# Reading a nanobody interface, mutation by mutation

The target is a DUF86 domain-containing protein, and the binder is a nanobody.

Target sequence: MAQLIRITPNKARAASILRMVESTLEMISMLDANRFPSHIVREYYEALRELISIRLLLDGYIVKGEGAHKHMIHYLGEKNLLPLEDRKLIDELREIRNHISYDGFFVEAAYLQRKRLPILDVVTKLKKLISV

Starting nanobody sequence: EVQLVESGGGLVQPGGSLRLSCAASGSISDLNQMAWYRQAPGKGRELVAGILSSGDTIYADSVKGRFTISRDNAKNTLYLQMNSLRPEDTAVYYCAFYIWRPGTGYSYDYWGQGTLVTVSS

A model of the two together, with the target as the first chain:
């Protein structure tokens, strides 16, 4: 069962993770969305997860245990940090990433075409959450 | 129910300009995300420009600095100003609105019929 573990807030670690997120987003922008939709969706989810973990680090927490990724998404709701519709999108992407990683699932280019703007909107919202 | 009608496409020479319009019928809210997509012959649809729920704008690298997305909420209209047009901008351009509705969440989008832009000498 996932647990929220109290830690000393770590601004240096948060900054390091943010540099990785920016690098990931740059890589995604260089990829052909019609050829690599599965890779792009997976990397978008990883960027979102890392942004959430930055917010947790700044709040003095990490999440450990089974279901940690789902608990991180739930944390945003419990703290009124992100609306339900955005959290549902992140959770949808989490499930898709799991299928890509464990089942060899291929995302259709049409899915990414439809979801890219909503995904980028959530990325922007999470970036704003870690700036304050 | 939202219906979207694009207009403003046509034939233009390289280096020219066009302004696309997308009129939306029906109620839209400030929580809507809006975008222009395009589809060149034999290619998939690609995002060209978008307005996020915050009002921030984003652009594909291929059009950055040449295209400007804007909206007029009072007229329920989305615009795409296209300057310095190139032959590779030739495509059918579609507007898309992403509408959140209480109780259902995201998962629906509305697309227009498309407007053809041809850039050739």
């Amino acid at each position: 069962m996932a647990q929220l573990i109290r830690i000393t807030p770590n601004k240096a670690r948060a900054a390091s993770i943010l540099r990785m997120v920016e690098s990931t987003l740059e890589m995604i922008s260089m990829l052909d969305a019609n050829r690599f939709p599965s890779h792009i969706v997976r990397e978008y989810y990883e960027a979102l997860r890392e942004l959430i973990s930055i917010r947790l680090l700044l709040d003095g927490y990490i999440v450990k245990g089974e279901g940690a990724h789902k608990h991180m998404i739930h944390y945003l709701g419990e703290k009124n940090l992100l609306p339900l519709e955005d959290r549902k999108l992140i959770d949808e992407l989490r499930e898709i990433r799991n299928h890509i990683s464990y089942d060899g699932f291929f995302v259709e280019a049409a899915y990414l075409q439809r979801k890219r703007l909503p995904i980028l909107d959530v990325v922007t919202k999470l970036k704003k959450l870690i700036s304050v | 129910e939202v219906q979207l009608v694009e207009s403003g496409g046509g034939l233009v020479q390289p280096g020219g300009s066009l302004r696309l319009s997308c009129a939306a019928s029906g109620s839209i809210s400030d929580l809507n995300q809006m975008a222009w997509y395009r589809q060149a012959p034999g290619k998939g649809r690609e995002l060209v420009a978008g307005i996020l729920s915050s009002g921030d704008t984003i652009y594909a690298d291929s059009v950055k600095g040449r295209f400007t997305i804007s909206r007029d909420n009072a007229k329920n209209t989305l615009y795409l100003q296209m300057n310095s047009l190139r032959p590779e901008d030739t495509a059918v351009y579609y507007c898309a609105f992403y509408i959140w509705r209480p109780g259902t969440g995201y998962s629906y989008d509305y697309w227009g019929q498309g407007t053809l832009v041809t850039v050739s000498s």

Every structure and every effect described here was computed, each effect resting on how a structure prediction model rated the interface; nothing was measured.

## 1. p.Gly50Gln

Let's talk about p.Gly50Gln. It was predicted to hurt binding to the target badly, so the starting design remained the incumbent. Residue 50 sits in CDR2 of the nanobody, where Gly50 made only light contact with the target's Leu117. With glutamine there, the model no longer settled on a confident placement of the nanobody, so there are no new contacts to read. Glycine has no side chain, while glutamine brings a long, polar one. A likely reason for the loss is that this spot beside a greasy leucine had little room for the extra bulk.

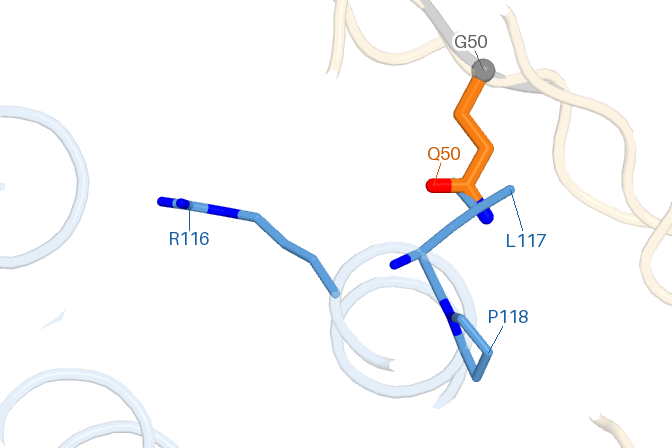
Close-up of p.Gly50Gln laid onto the earlier design's pose, with the old side chain in gray, the new one in orange, and target residues Arg116, Leu117 and Pro118 in blue. Throughout, dashed lines are the polar contacts of just the one model drawn; the description keeps to bonds found in a majority of the models.

## 2. p.Tyr98Lys

When p.Tyr98Lys was introduced, the complex with the target was predicted to be much weaker, and the starting design stayed in place. Tyr98 belongs to CDR3. Its side chain hydrogen-bonded to the backbone of the target's Arg114 and packed against Arg114, Leu117 and Pro118. Tyrosine suits such a mixed patch because it offers both an aromatic ring and a polar group. The lysine variant gave no trustworthy pose. Lysine is flexible, positively charged and has no ring, so it probably could not replace the aromatic packing, and it also placed a positive charge near Arg114.

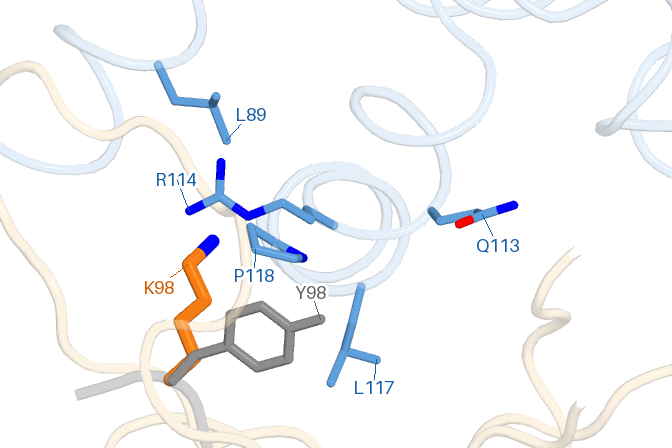
Close-up of p.Tyr98Lys laid onto the earlier design's pose, with target residues Leu89, Gln113, Arg114, Leu117 and Pro118.

## 3. p.Ser54Thr

The p.Ser54Thr variant was scored; the predicted verdict was beneficial, by a plain margin. This design became the new incumbent, so the mutation was carried forward. Residue 54 is in CDR2. As serine, it only brushed the target's Asp121 and Lys128. As threonine, it packed against Lys125 and Lys128. The two side chains share a hydroxyl group, but threonine has an additional methyl group. That small addition plausibly gave the nanobody more surface to rest against the long carbon chains of the target's lysines.

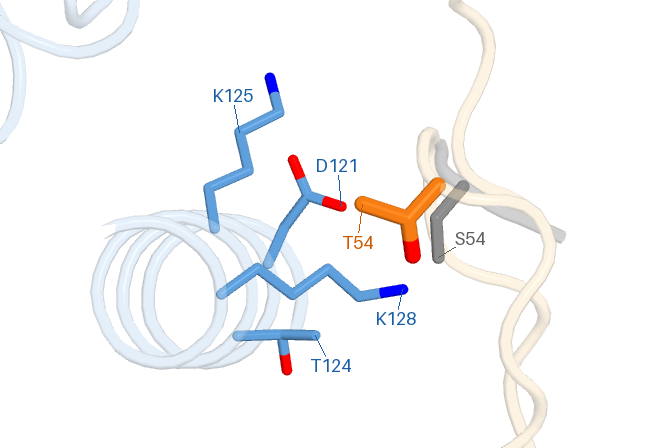
Close-up of p.Ser54Thr, with target residues Asp121, Thr124, Lys125 and Lys128.

## 4. p.Ser53Tyr

The p.Ser53Tyr variant looked, by prediction, like a far worse binder than the incumbent, which therefore kept its serine. Ser53 is the CDR2 neighbor of residue 54. In the incumbent, its backbone hydrogen-bonded to the target's Asp121, and its side chain hydrogen-bonded to Asp121 and Lys125. Once tyrosine replaced it, the predicted placement lost its confidence. Tyrosine can also form hydrogen bonds, so polarity alone does not account for the result. Its much greater size is the simpler explanation: a small residue seems to be needed for the loop to sit this close to Asp121.

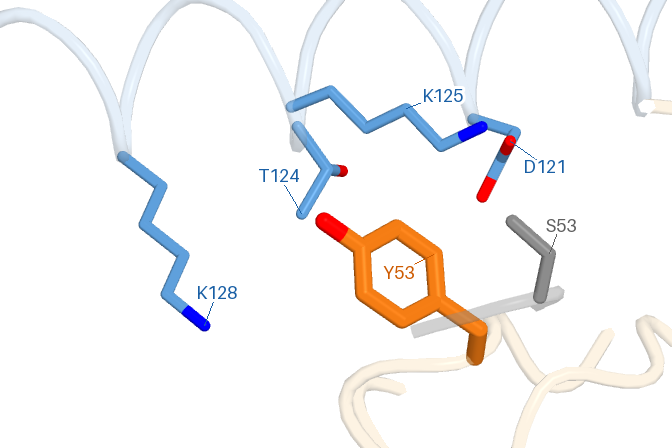
Close-up of p.Ser53Tyr, with target residues Asp121, Thr124, Lys125 and Lys128.

## 5. p.Leu52Gly

Let's talk about p.Leu52Gly. It was predicted to hurt binding to the target severely, and the incumbent was unchanged. Leu52, also in CDR2, packed against the target's Leu117, Asp121 and Thr124. Glycine removed that entire side chain, and the model could not place the resulting design with confidence. The probable cause is the loss of hydrophobic contact, since glycine has nothing to offer Leu117 in leucine's place.

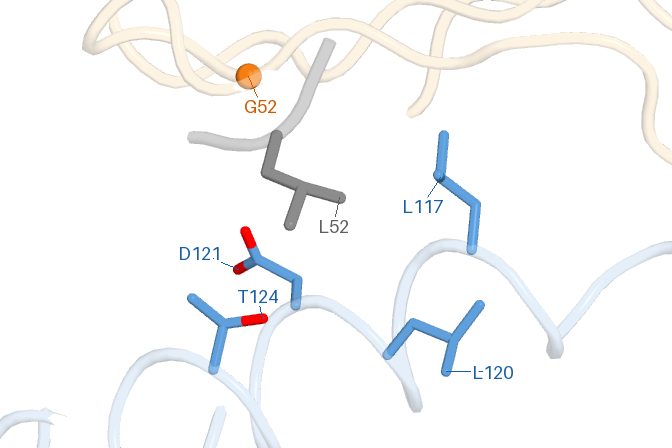
Close-up of p.Leu52Gly laid onto the earlier design's pose, with target residues Leu117, Leu120, Asp121 and Thr124.

## 6. p.Asp109Thr

When p.Asp109Thr was introduced, the complex with the target was predicted to be tighter, again by a plain margin. The mutation joined p.Ser54Thr in a new incumbent. Asp109 lies in CDR3. It formed a salt bridge with the target's Arg114 in the starting design, but in the incumbent it only packed against that residue. Thr109 kept no steady contact with the target at all.

Elsewhere, the nanobody's Asn32 gained a hydrogen bond to the target's Glu85, and the backbone of Gly105 gained one to Lys88, while Ile58 lost its packing on Leu120. Giving up a negative charge near an arginine would normally be expected to cost something, so the contacts at residue 109 do not explain the gain. The new hydrogen bonds may have contributed, but that remains uncertain.

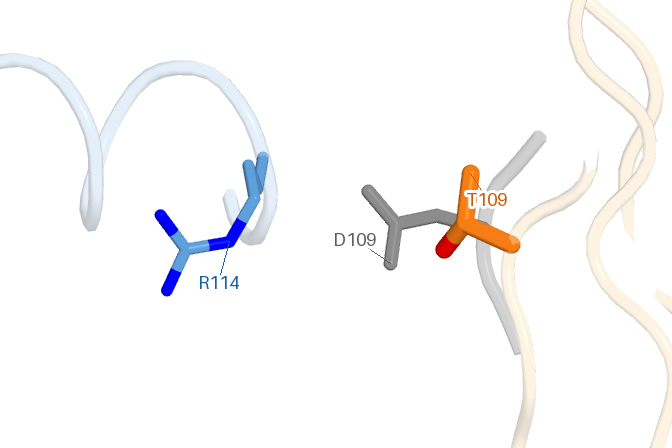
Close-up of p.Asp109Thr, with target residue Arg114.

## 7. p.Ser53Val

The p.Ser53Val variant was scored; the predicted verdict was strongly detrimental. The incumbent kept Ser53, whose backbone still hydrogen-bonded to the target's Asp121 and whose side chain still reached Asp121 and Lys125. Valine cannot form side-chain hydrogen bonds, and no confident arrangement of the complex emerged. Lost polarity could matter here, but tyrosine failed at this position despite being able to hydrogen-bond. What valine and tyrosine have in common is that both are bulkier than serine, which again points to limited space.

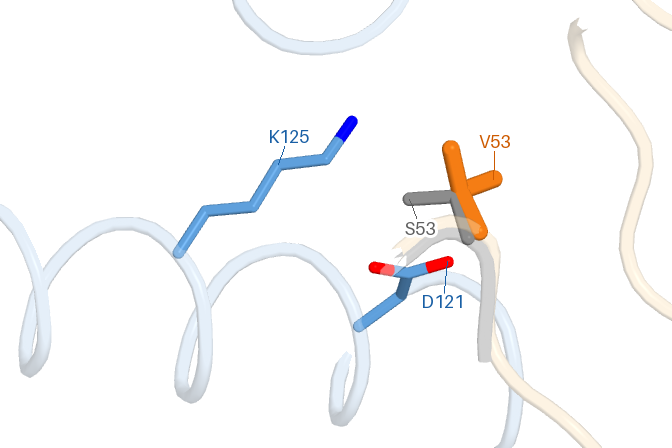
Close-up of p.Ser53Val laid onto the earlier design's pose, with target residues Asp121 and Lys125.

## 8. p.Ala35Val

The p.Ala35Val variant looked, by prediction, like a far worse binder than the incumbent, so Ala35 was retained. This residue is in CDR1, and its small side chain only grazed the target's Leu117. Valine is just as nonpolar but larger, and with it the model lost a dependable pose. Because the hydrophobic character was preserved, the added bulk is the likelier problem. A light contact does not necessarily mean there is empty space waiting to be filled.

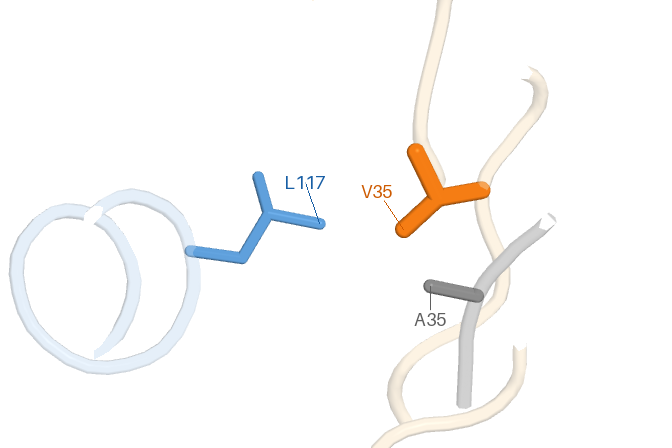
Close-up of p.Ala35Val, with target residue Leu117.

## 9. p.Tyr98Trp

Let's talk about p.Tyr98Trp. It was predicted to help binding to the target by a plain margin, and it was carried forward alongside p.Ser54Thr and p.Asp109Thr. In the previous incumbent, the side chain of Tyr98 hydrogen-bonded to the backbone of the target's Arg114 and packed against Leu117 and Pro118. Trp98 preserved all of this and packed against Arg114 as well. The larger aromatic surface probably suited this patch, where lysine had failed.

Other contacts shifted too. Ala35 and Leu47 of the nanobody now packed against Leu117, and the backbone of Arg45 hydrogen-bonded to the target's Asn34. In exchange, Leu52 lost its packing on Leu117, and Ser53 lost its hydrogen bond to Lys125.

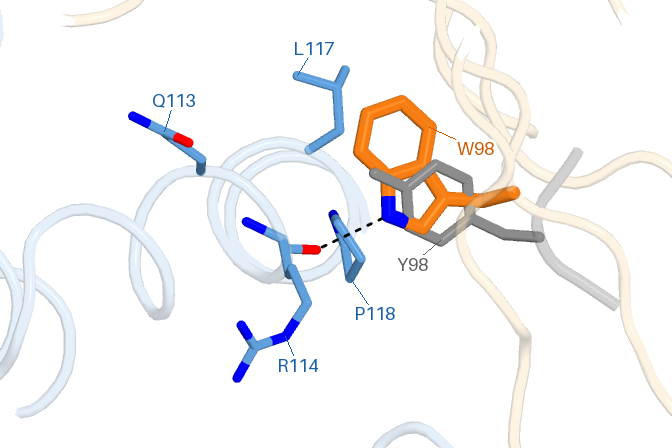
Close-up of p.Tyr98Trp, with target residues Gln113, Arg114, Leu117 and Pro118.

## 10. p.Gly105Arg

When p.Gly105Arg was introduced, the complex with the target was predicted to be weaker, a plain loss rather than a collapse. The incumbent kept its glycine. Gly105 is in CDR3 and made slight contact with the target's Lys88. Arginine put a second positive charge close to that lysine. Like charges repel, which offers a reasonable explanation for the poorer prediction.

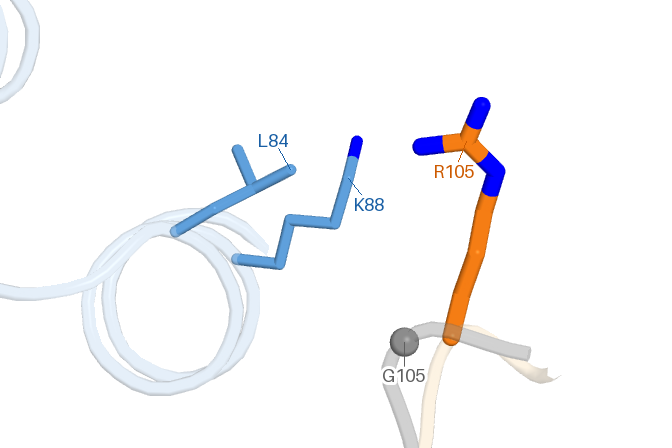
Close-up of p.Gly105Arg, with target residues Leu84 and Lys88.

## 11. p.Leu52Met

The p.Leu52Met variant was scored; the predicted verdict was heavily detrimental, and Leu52 stayed. In the incumbent, this CDR2 residue packed against the target's Leu120 and Asp121. Methionine is also hydrophobic and of similar size, yet the model could not position the design reliably. The contacts do not explain so large an effect. Together with the glycine result, it suggests that this position is sensitive to the shape of the side chain as well as to its greasiness.

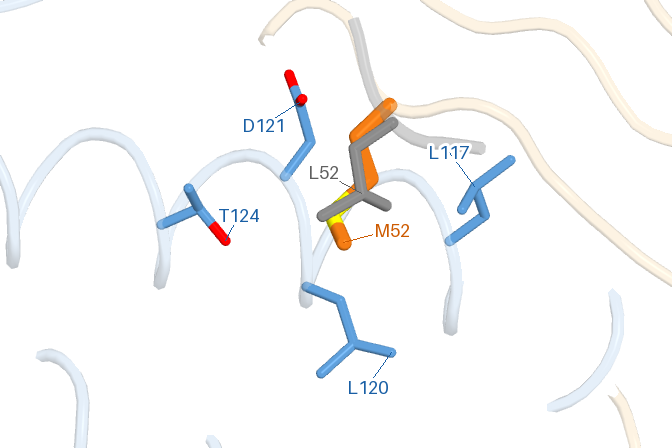
Close-up of p.Leu52Met, with target residues Leu117, Leu120, Asp121 and Thr124.

## 12. p.Trp100Arg

The p.Trp100Arg variant looked, by prediction, like neither a better nor a worse binder than the incumbent, which was kept as it was. Trp100, in CDR3, packed against the target's Glu85. Arg100 instead formed a salt bridge with that same residue. The side chains are very different, but each has a sensible way to engage a glutamate: one through broad surface contact, the other through opposite charge. The two modes may have been worth about the same here.

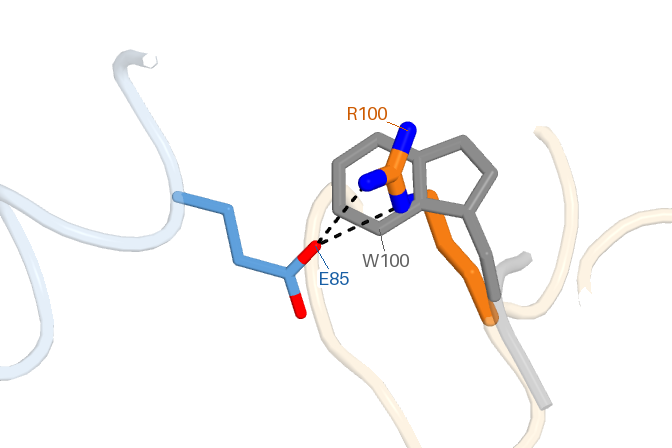
Close-up of p.Trp100Arg, with target residue Glu85.

## 13. p.Thr54Ser

Let's talk about p.Thr54Ser. It was predicted to hurt binding to the target by a plain margin, so threonine stayed. This mutation restored the starting residue at position 54 while leaving the other accepted changes in place. Thr54 had packed against the target's Thr124 and Lys125, whereas Ser54 only skimmed Asp121 and Lys128. Arg45 gained packing on Gln113, but Ala35 lost its packing on Leu117. The likely reason is the missing methyl group, consistent with the gain seen when serine was first replaced.

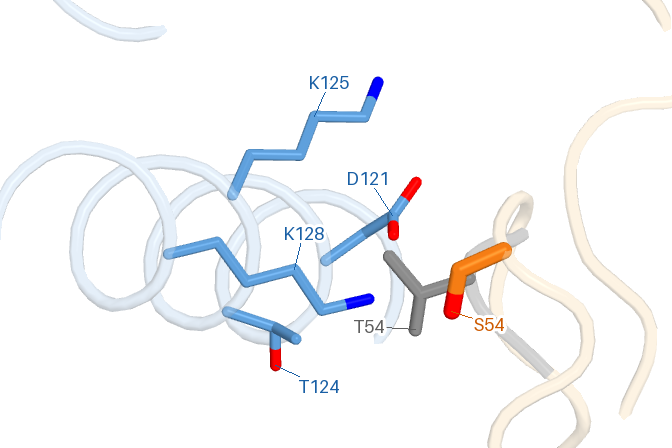
Close-up of p.Thr54Ser, with target residues Asp121, Thr124, Lys125 and Lys128.

## 14. p.Tyr106Asn

When p.Tyr106Asn was introduced, the complex with the target was predicted to be no different, and the incumbent was left alone. Tyr106, in CDR3, made only a faint contact with the target's Glu85. Asn106 made an equally faint one with Lys88. The neighboring Ser107 lost its hydrogen bond to Glu85, yet the prediction hardly moved. Residue 106 was probably too peripheral for its side chain to matter much.

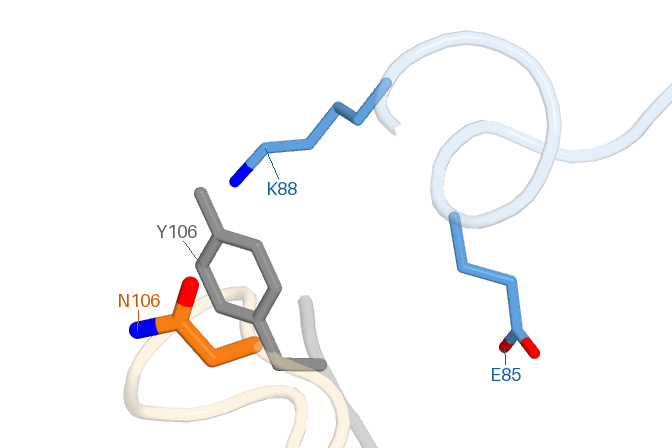
Close-up of p.Tyr106Asn, with target residues Glu85 and Lys88.

## 15. p.Ser53Arg

The p.Ser53Arg variant was scored; the predicted verdict was severely detrimental, and the incumbent held. Ser53 was hydrogen-bonded to the target's Asp121 through both its backbone and its side chain. Arginine's positive charge might seem a natural partner for that aspartate, but no convincing pose resulted. Arginine is far larger than serine, so the explanation that fits tyrosine and valine fits here too: the position appears to have no space for a bigger side chain.

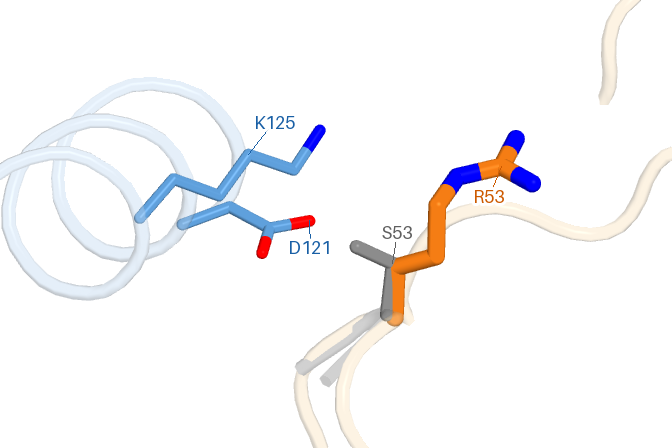
Close-up of p.Ser53Arg laid onto the earlier design's pose, with target residues Asp121 and Lys125.

## The final design

The overall best was the incumbent carrying p.Ser54Thr, p.Asp109Thr and p.Tyr98Trp. It was predicted to be a far better binder than the starting design, with a confidently modelled interface.

Final nanobody sequence: EVQLVESGGGLVQPGGSLRLSCAASGSISDLNQMAWYRQAPGKGRELVAGILSTGDTIYADSVKGRFTISRDNAKNTLYLQMNSLRPEDTAVYYCAFWIWRPGTGYSYTYWGQGTLVTVSS

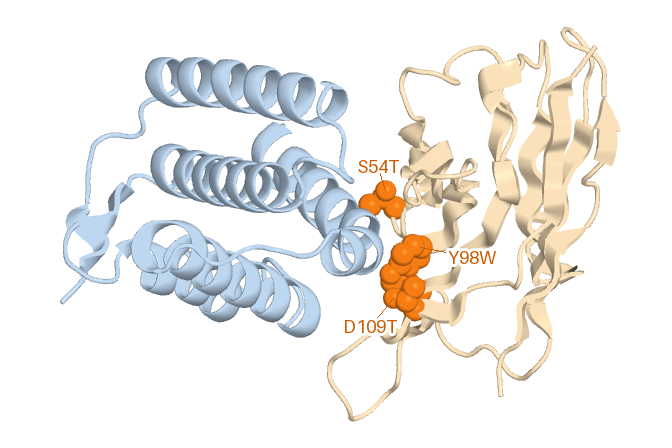
The whole final complex, with the target in pale blue, the nanobody in pale orange, and the side chains that differ from the start as orange spheres.

## What this target wants from a binder

The predictions favor a nanobody that meets a mixed surface: a greasy patch around the target's Leu117, Pro118 and Leu120, bordered by charged residues. Position 98 calls for a large aromatic side chain that can also hydrogen-bond to the backbone of Arg114; tryptophan was favored over tyrosine, and lysine fared badly. Position 52 calls for leucine, since neither glycine nor the similar methionine was tolerated.

Small residues are favored where the loops run close to the target. Serine at 53 outperformed tyrosine, valine and arginine, while glycine at 50 and alanine at 35 each outperformed the one larger residue tried. Position 54 benefits from threonine's modest extra bulk, a preference supported by testing the change in both directions.

Charge needs to be judged by its neighbors. Near Lys88, an arginine at position 105 is best avoided. Near Glu85, position 100 accepts either tryptophan or arginine, and position 106 appears permissive. Threonine is favored over aspartate at 109, though the contacts do not show why. Gln33, which hydrogen-bonds to Asp121, and Asp56, which forms a salt bridge with Lys128, also look worth preserving, but neither was mutated, so their importance is inferred from the modelled contacts alone.